Scientist: How does a small helical protein grip a site where aromatic rings and greasy side chains lie among acidic and polar groups? That is the problem on this NADPH-dependent FMN reductase.

The target sequence is MEILMITGSPHRDGTSNVLACEFIRGAEEAGHRVYRFDSAFEDVSPCRGCDSCRHHGGKCIYSDSMDKIYDKIILSDMIVFVSPLYYFGLSAQIKTVIDRFYSINYEIMESTKKSALLATAADGNDWTMSALELNYDNIVRYLGFEDCGKILATFCYLKPDILNSNYPNEAYELGKSL

The starting minibinder is GKTILQLAKESLKEMEVEVEEELDAELEAASAEAEAELEAELAGKDLDEKTINIKKSARMRKIRSALLRKRGLMPPNV

Structure prediction before any mutation:
Amino acid sequence: MEILMITGSPHRDGTSNVLACEFIRGAEEAGHRVYRFDSAFEDVSPCRGCDSCRHHGGKCIYSDSMDKIYDKIILSDMIVFVSPLYYFGLSAQIKTVIDRFYSINYEIMESTKKSALLATAADGNDWTMSALELNYDNIVRYLGFEDCGKILATFCYLKPDILNSNYPNEAYELGKSL
Amino acid sequence: GKTILQLAKESLKEMEVEVEEELDAELEAASAEAEAELEAELAGKDLDEKTINIKKSARMRKIRSALLRKRGLMPPNV
């Protein structure tokens, strides 16, 4: 499969990056190709809700780093979302990319893609991941994706926290299972 | 391998959290209880060192979170 991975962390070597790398390792061992887009290090402006794309054949009037991935969003077999938990949701950086799906929303909905969520949080109350999980589930339902799995890594504040857990193995196995 | 207390102290040092006398006492008590509980859980089982360390780390991370939350030091972001 051709897989697009969108990451939201502003930390190149943080806890969510451990999951990203292990997922990629598993997926590549299974013969898949992964294109990684690190949204926090890209120039992506938020959707302004202007609807100009409807008058330009589905093309957003803002020319930025989204131009690198529009074709990959439409043509990939799978989209993997990787994010730390920032105030109980996706990071602003990855959410900005998701909001920009608007200009190609119809093409995405027609594509019957697979999806996965890889998320990390410092805390681990029963409710810590619930809003993020529901937001992802609703995005997946709306776009018609088939969810292939979620890694919801709790109590992972420092990099050693996640390295000394089973979450990296879970991410590897998820990628390899595809 | 390292004890739950050793893992917790190393973690708090890396987080640059100041360990005052009350926090140190609470950490020692919670870690000792978790260590005893884990030892009882593992009795008669033949688990490898990696698996045991994962279980110790999981208990350490829960103890650390509870103590930091009690003090308003639990970070909202990762």
């Amino acid at each position: 499969m051709e897989i697009l991975m969108i990451t939201g962390s502003p930390h190149r070597d943080g806890t969510s990056n451990v999951l990203a790398c292990e997922f990629i390792r598993g997926a590549e061992e299974a013969g898949h190709r992964v294109y990684r887009f690190d949204s926090a290090f890209e120039d992506v402006s938020p959707c302004r809700g202007c609807d100009s794309c409807r008058h330009h054949g589905g093309k957003c009037i803002y020319s930025d780093s989204m131009d690198k991935i529009y074709d990959k969003i439409i043509l990939s077999d799978m989209i993997v979302f990787v994010s730390p938990l920032y105030y109980f949701g996706l990071s602003a950086q990855i959410k900005t990319v998701i909001d920009r799906f608007y200009s190609i929303n119809y093409e995405i909905m027609e594509s019957t893609k697979k999806s996965a969520l890889l998320a990390t949080a410092a805390d681990g109350n029963d409710w810590t991941m619930s809003a993020l999980e529901l937001n992802y589930d609703n995005i997946v339902r709306y776009l018609g994706f088939e969810d292939c799995g979620k890694i919801l890594a709790t109590f992972c504040y420092l990099k050693p926290d996640i390295l000394n857990s089973n979450y990296p193995n879970e991410a590897y196995e998820l990628g390899k299972s595809l | 391998g390292k004890t739950i207390l050793q893992l917790a102290k190393e973690s708090l040092k890396e987080m640059e959290v100041e360990v005052e006398e009350e926090l140190d006492a609470e950490l020692e008590a919670a870690s000792a209880e978790a260590e005893a509980e884990l030892e009882a859980e593992l009795a008669g089982k033949d688990l490898d060192e990696k698996t045991i360390n994962i279980k110790k780390s999981a208990r350490m991370r829960k103890i650390r979170s509870a103590l930091l939350r009690k003090r308003g030091l639990m970070p909202p972001n990762v």

Colleague: All the structures and binding effects here are computed from models, not measured. The binder's third helix lies against the target's Phe155, Asp161 and Asp123. Its first helix meets Tyr157 and Leu158, and its tail reaches Tyr86, Tyr87 and Ala122.

Scientist: Taking that as the parent, what does S57W do?

Colleague: It is predicted to strengthen binding. The binder's Ser57, in the third helix, only grazes the target's Asn164. Tryptophan packs against Pro160, Asp161 and Asn164, and the binder's Asn53 gains a hydrogen bond to Asn164. The broad ring probably covers surface that serine cannot reach. This mutant becomes the parent.

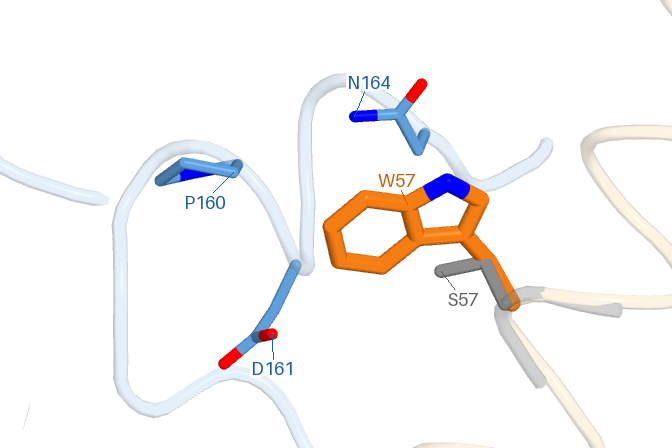
S57W beside target Pro160, Asp161 and Asn164, with the old side chain gray, the new one orange and target residues blue. The close-ups each come from a single predicted structure, whose polar contacts are dashed; a bond that most other predictions lack is treated as absent in the text.

Scientist: What about M60K/K62N/R64Y, in the same helix?

Colleague: Predicted affinity falls sharply. In the parent, Met60 brushes the target's Asp161, Lys62 packs against Phe155, and Arg64 forms a salt bridge with Asp161. Tyrosine cannot supply that charge, but the mutant has no reliable modelled placement, so its new contacts are unknown.

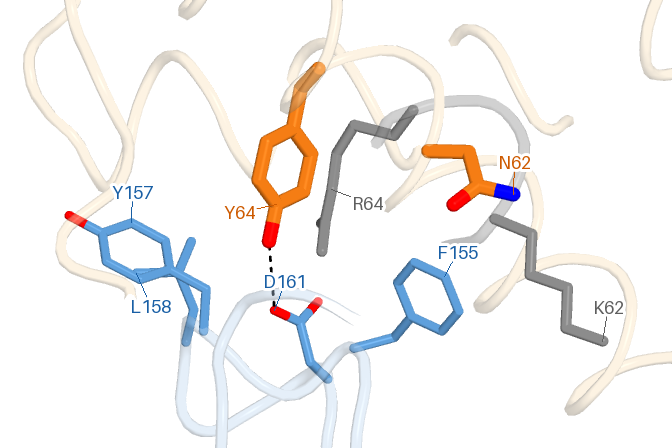
R64Y and K62N with target Phe155, Tyr157, Leu158 and Asp161.

Scientist: And E14M/W57L/R61V?

Colleague: That is computed to be very unfavorable, with no convincing fit. The parent's Glu14, in the first helix, rests on the target's Leu158, while Arg61, in the third, touches Phe155 and Asp161 and hydrogen-bonds to the Phe155 backbone. Valine cannot make that side-chain bond, and leucine offers less surface than Trp57. Their separate effects are unclear.

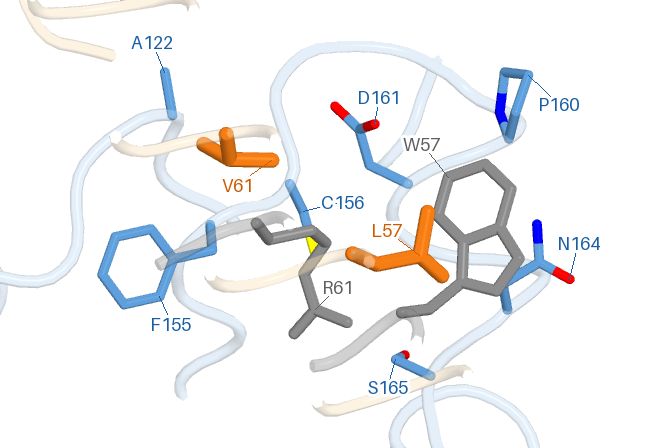
R61V and W57L near target Phe155, Pro160, Asp161 and Asn164.

Scientist: How does E14R/I54V/K62I fare?

Colleague: It is expected to hurt badly. It reverses the charge beside the target's Leu158, shortens the third helix's Ile54 where it meets Ser165, and puts a branched side chain by Phe155. The binding geometry becomes too uncertain to single out a cause.

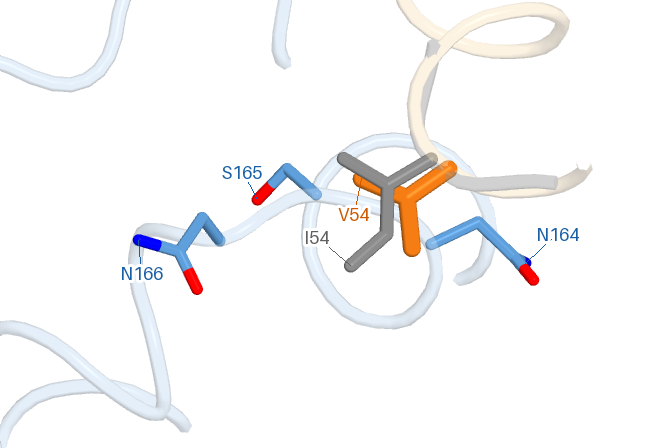
I54V overlaid on the parent's pose, with target Asn164, Ser165 and Asn166.

Scientist: What happens with I54M/W57N/R69W?

Colleague: The complex is predicted to be greatly destabilized, and no trustworthy arrangement emerges. Besides changing the contact with the target's Ser165, it removes the Trp57 ring and the salt bridge from the third helix's Arg69 to the target's Asp123. Either loss could matter.

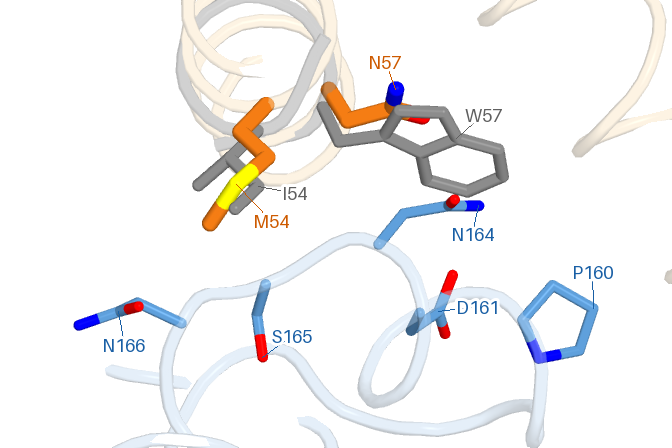
I54M and W57N with target Pro160, Asp161, Asn164, Ser165 and Asn166.

Scientist: What does K62N do alone?

Colleague: It is predicted to weaken binding greatly, leaving the binder's position uncertain. Lysine's long chain can lie against the target's Phe155, and its charge may suit the ring. Asparagine is short and neutral. This edit could by itself account for the M60K/K62N/R64Y result.

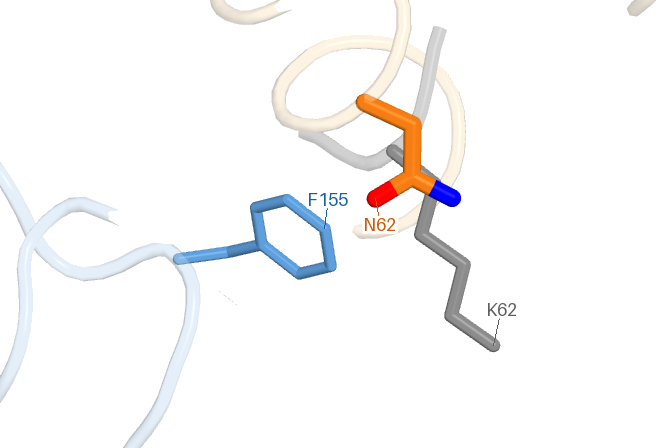
K62N beside target Phe155.

Scientist: And R61V/K62E/R64Y?

Colleague: Predicted affinity drops steeply, without a dependable model of the complex. Three positive side chains facing the target's Phe155 and Asp161 disappear, and a negative one arrives. That plausibly suits an acidic neighborhood poorly.

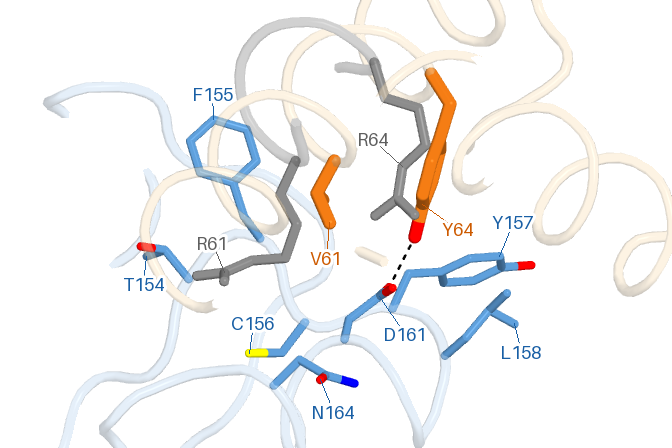
R61V and R64Y near target Phe155, Tyr157, Leu158 and Asp161.

Scientist: What about I54V/M74L/P76K, which reaches into the tail?

Colleague: It is computed to be strongly unfavorable. The parent's Met74 packs against the target's Ala122 and Asp123. Pro76 has no lasting contact, though it may stiffen the tail. With the Ser165 contact also edited and no clear docking, the cause stays open.

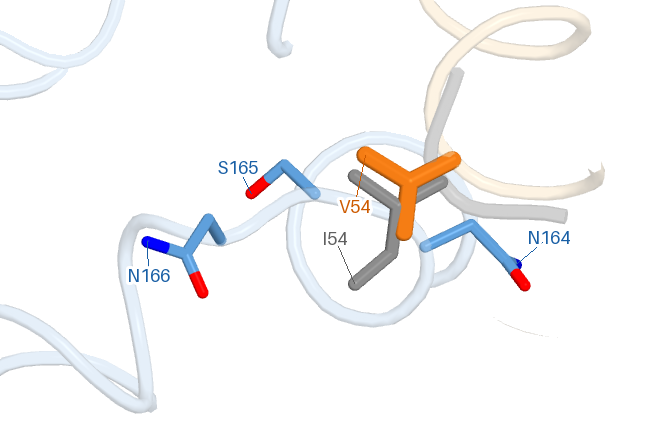
I54V with target Asn164, Ser165 and Asn166.

Scientist: How about R61S/K62M/R64F?

Colleague: Binding is predicted to weaken markedly, and the mutant finds no definite seat. Methionine and phenylalanine might suit the target's Phe155, but the parent's hydrogen bond to that residue's backbone and its salt bridge to Asp161 both lose their side chains. Added hydrophobicity apparently does not compensate.

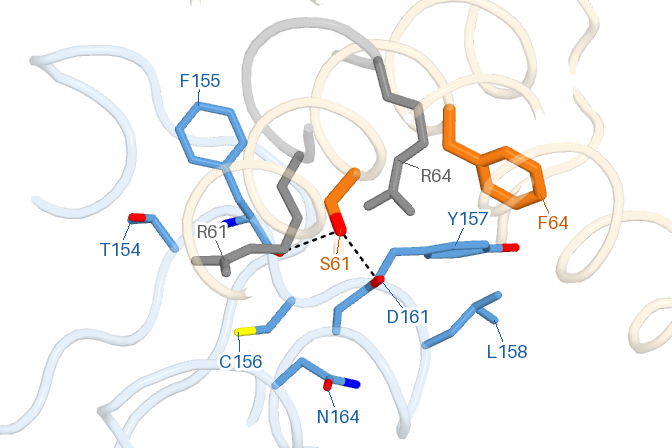
R61S and R64F near target Phe155, Tyr157, Leu158 and Asp161.

Scientist: And I54V/P76I/N77D?

Colleague: That is expected to hurt considerably. The parent's Asn77, in the tail, only skims the target's Leu85, Tyr86 and Tyr87, so the old contacts explain little, and new ones cannot be trusted. I54V recurs in these weaker mutants, but never alone.

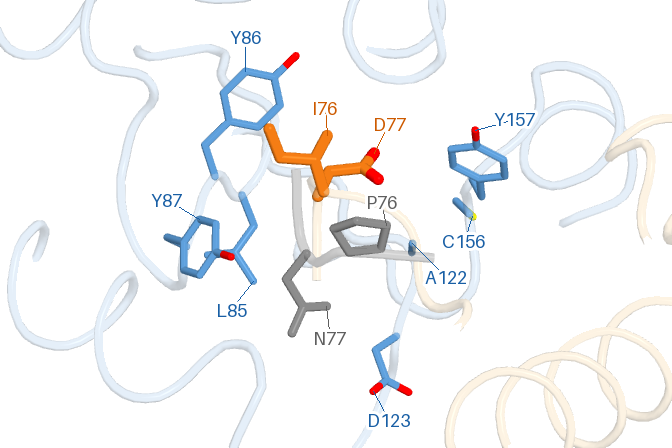
N77D and P76I near target Leu85, Tyr86, Tyr87 and Tyr157.

Scientist: What comes of M15K/M60Q/S65N?

Colleague: It is predicted to destabilize the complex severely, with no settled orientation. The first helix's Met15 packs against the target's Tyr157 and Leu158, where burying a charge could be costly. The third helix's Ser65 touches Phe155 and hydrogen-bonds to Asp123, where asparagine might crowd. Met60 only brushes Asp161.

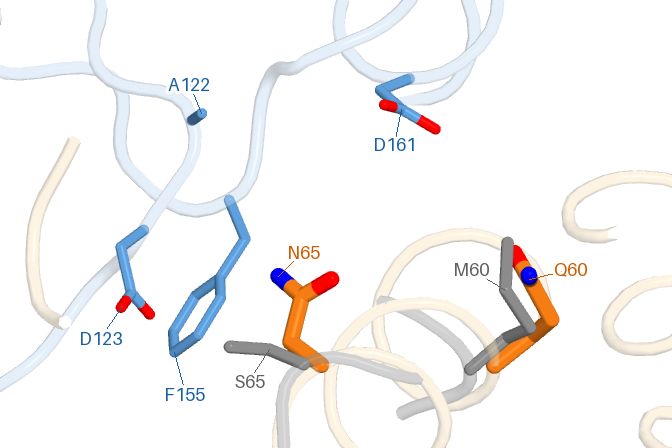
S65N and M60Q overlaid on the parent's pose, with target Ala122, Asp123, Phe155 and Asp161.

Scientist: What about E14R by itself?

Colleague: Predicted affinity falls a long way, and the placement becomes unreliable. Glu14 packs against the target's Leu158 without a salt bridge, so no lost ion pair with the target explains it. Arginine's bulky, positive tip may simply fit badly there.

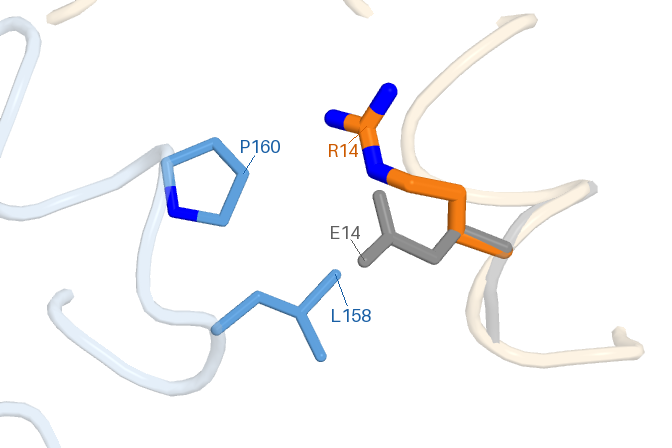
E14R overlaid on the parent's pose, with target Leu158 and Pro160.

Scientist: And K62V?

Colleague: It is computed to be highly unfavorable, again without a credible fit. Valine is greasy, but short, branched and poor in helices. Together with K62N, this suggests that lysine's reach, charge or helix preference matters beside the target's Phe155.

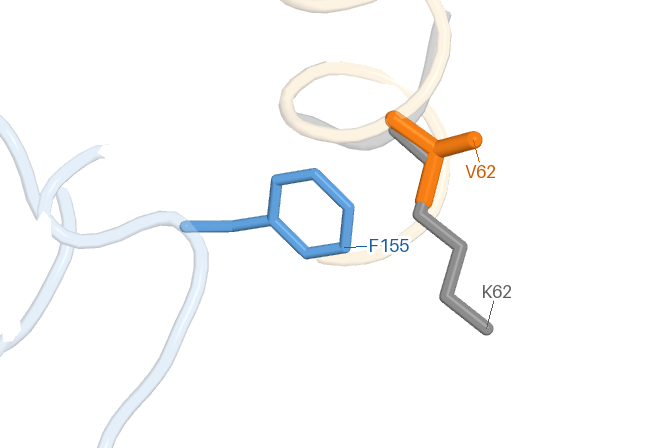
K62V beside target Phe155.

Scientist: What does E14M/I54M/R61V do?

Colleague: It is predicted to stabilize the complex. Met14 keeps the contact with the target's Leu158 and adds Pro160, while Met54 extends from Ser165 to Asn166. Val61 gives up arginine's hydrogen bond but still packs against Phe155 and Asp161. In the tail, Pro76 and Asn77 gain hydrogen bonds to the target's Tyr87 backbone.

The flexible methionines may fit the surface more fully, though no edit earns separate credit. Each also appears in a much weaker mutant lacking Trp57 or Lys62, so context seems important. This becomes the parent.

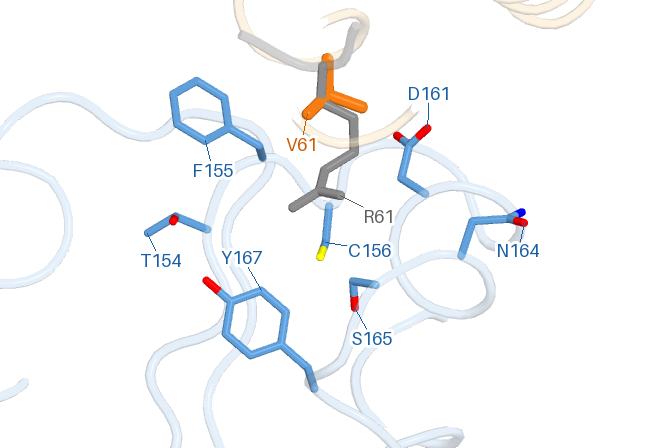
R61V near target Phe155, Cys156, Asp161 and Asn164.

Scientist: And E16N/A36E/A40E?

Colleague: That is expected to help, and it is carried forward. Position 16 lies in a binder loop, and 36 and 40 in the second helix. None touches the target consistently before or after, so contacts do not explain the gain.

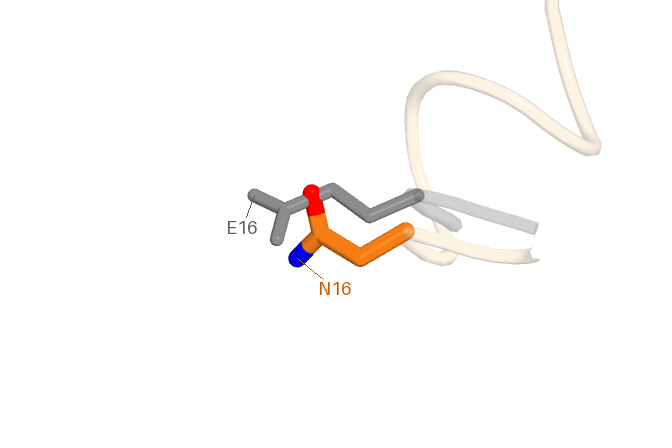
E16N, with no target residue close enough to be drawn.

Scientist: Which design comes out best overall?

Colleague: The one carrying E14M/E16N/A36E/A40E/I54M/S57W/R61V. Its predicted binding is far stronger than the starting design's, and its interface is modelled with confidence.

Its sequence is GKTILQLAKESLKMMNVEVEEELDAELEAASAEAEEELEEELAGKDLDEKTINMKKWARMVKIRSALLRKRGLMPPNV

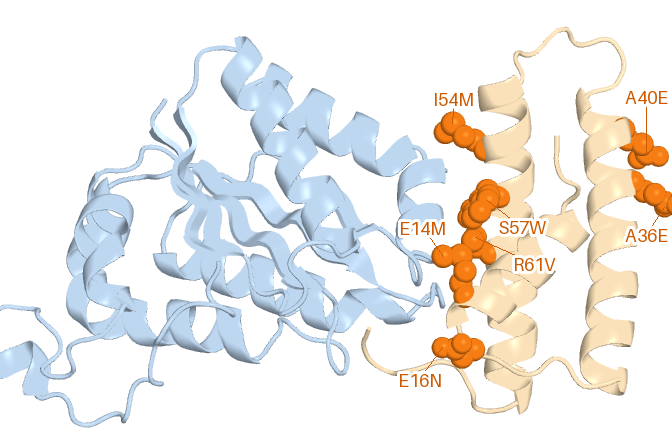
The final complex, with the target pale blue, the binder pale orange and side chains that differ from the start as orange spheres.

Scientist: So what does this target want from a binder?

Colleague: The predictions favor a large aromatic at binder position 57, covering the target's Pro160, Asp161 and Asn164, and lysine at 62 against Phe155. Those two have support from single edits. As a group, methionines at 14 and 54 and valine at 61 suit the surface around Leu158, Ser165 and Phe155.

The favored design also keeps Met15 on the target's Tyr157 and Leu158, a small Ser65 beside Phe155, and Asn53 bonded to Asn164. Arg64 and Arg69 pair with the target's Asp161 and Asp123, while the tail, from Met74 to Val78, lies along Ala122, Tyr157, Tyr86 and Tyr87.

The predictions most clearly disfavor arginine at 14 and asparagine or valine at 62. On the weaker evidence of combined edits, they also argue against shrinking Trp57 or Ile54, reworking the tail, or trading the salt-bridging arginines for aromatics.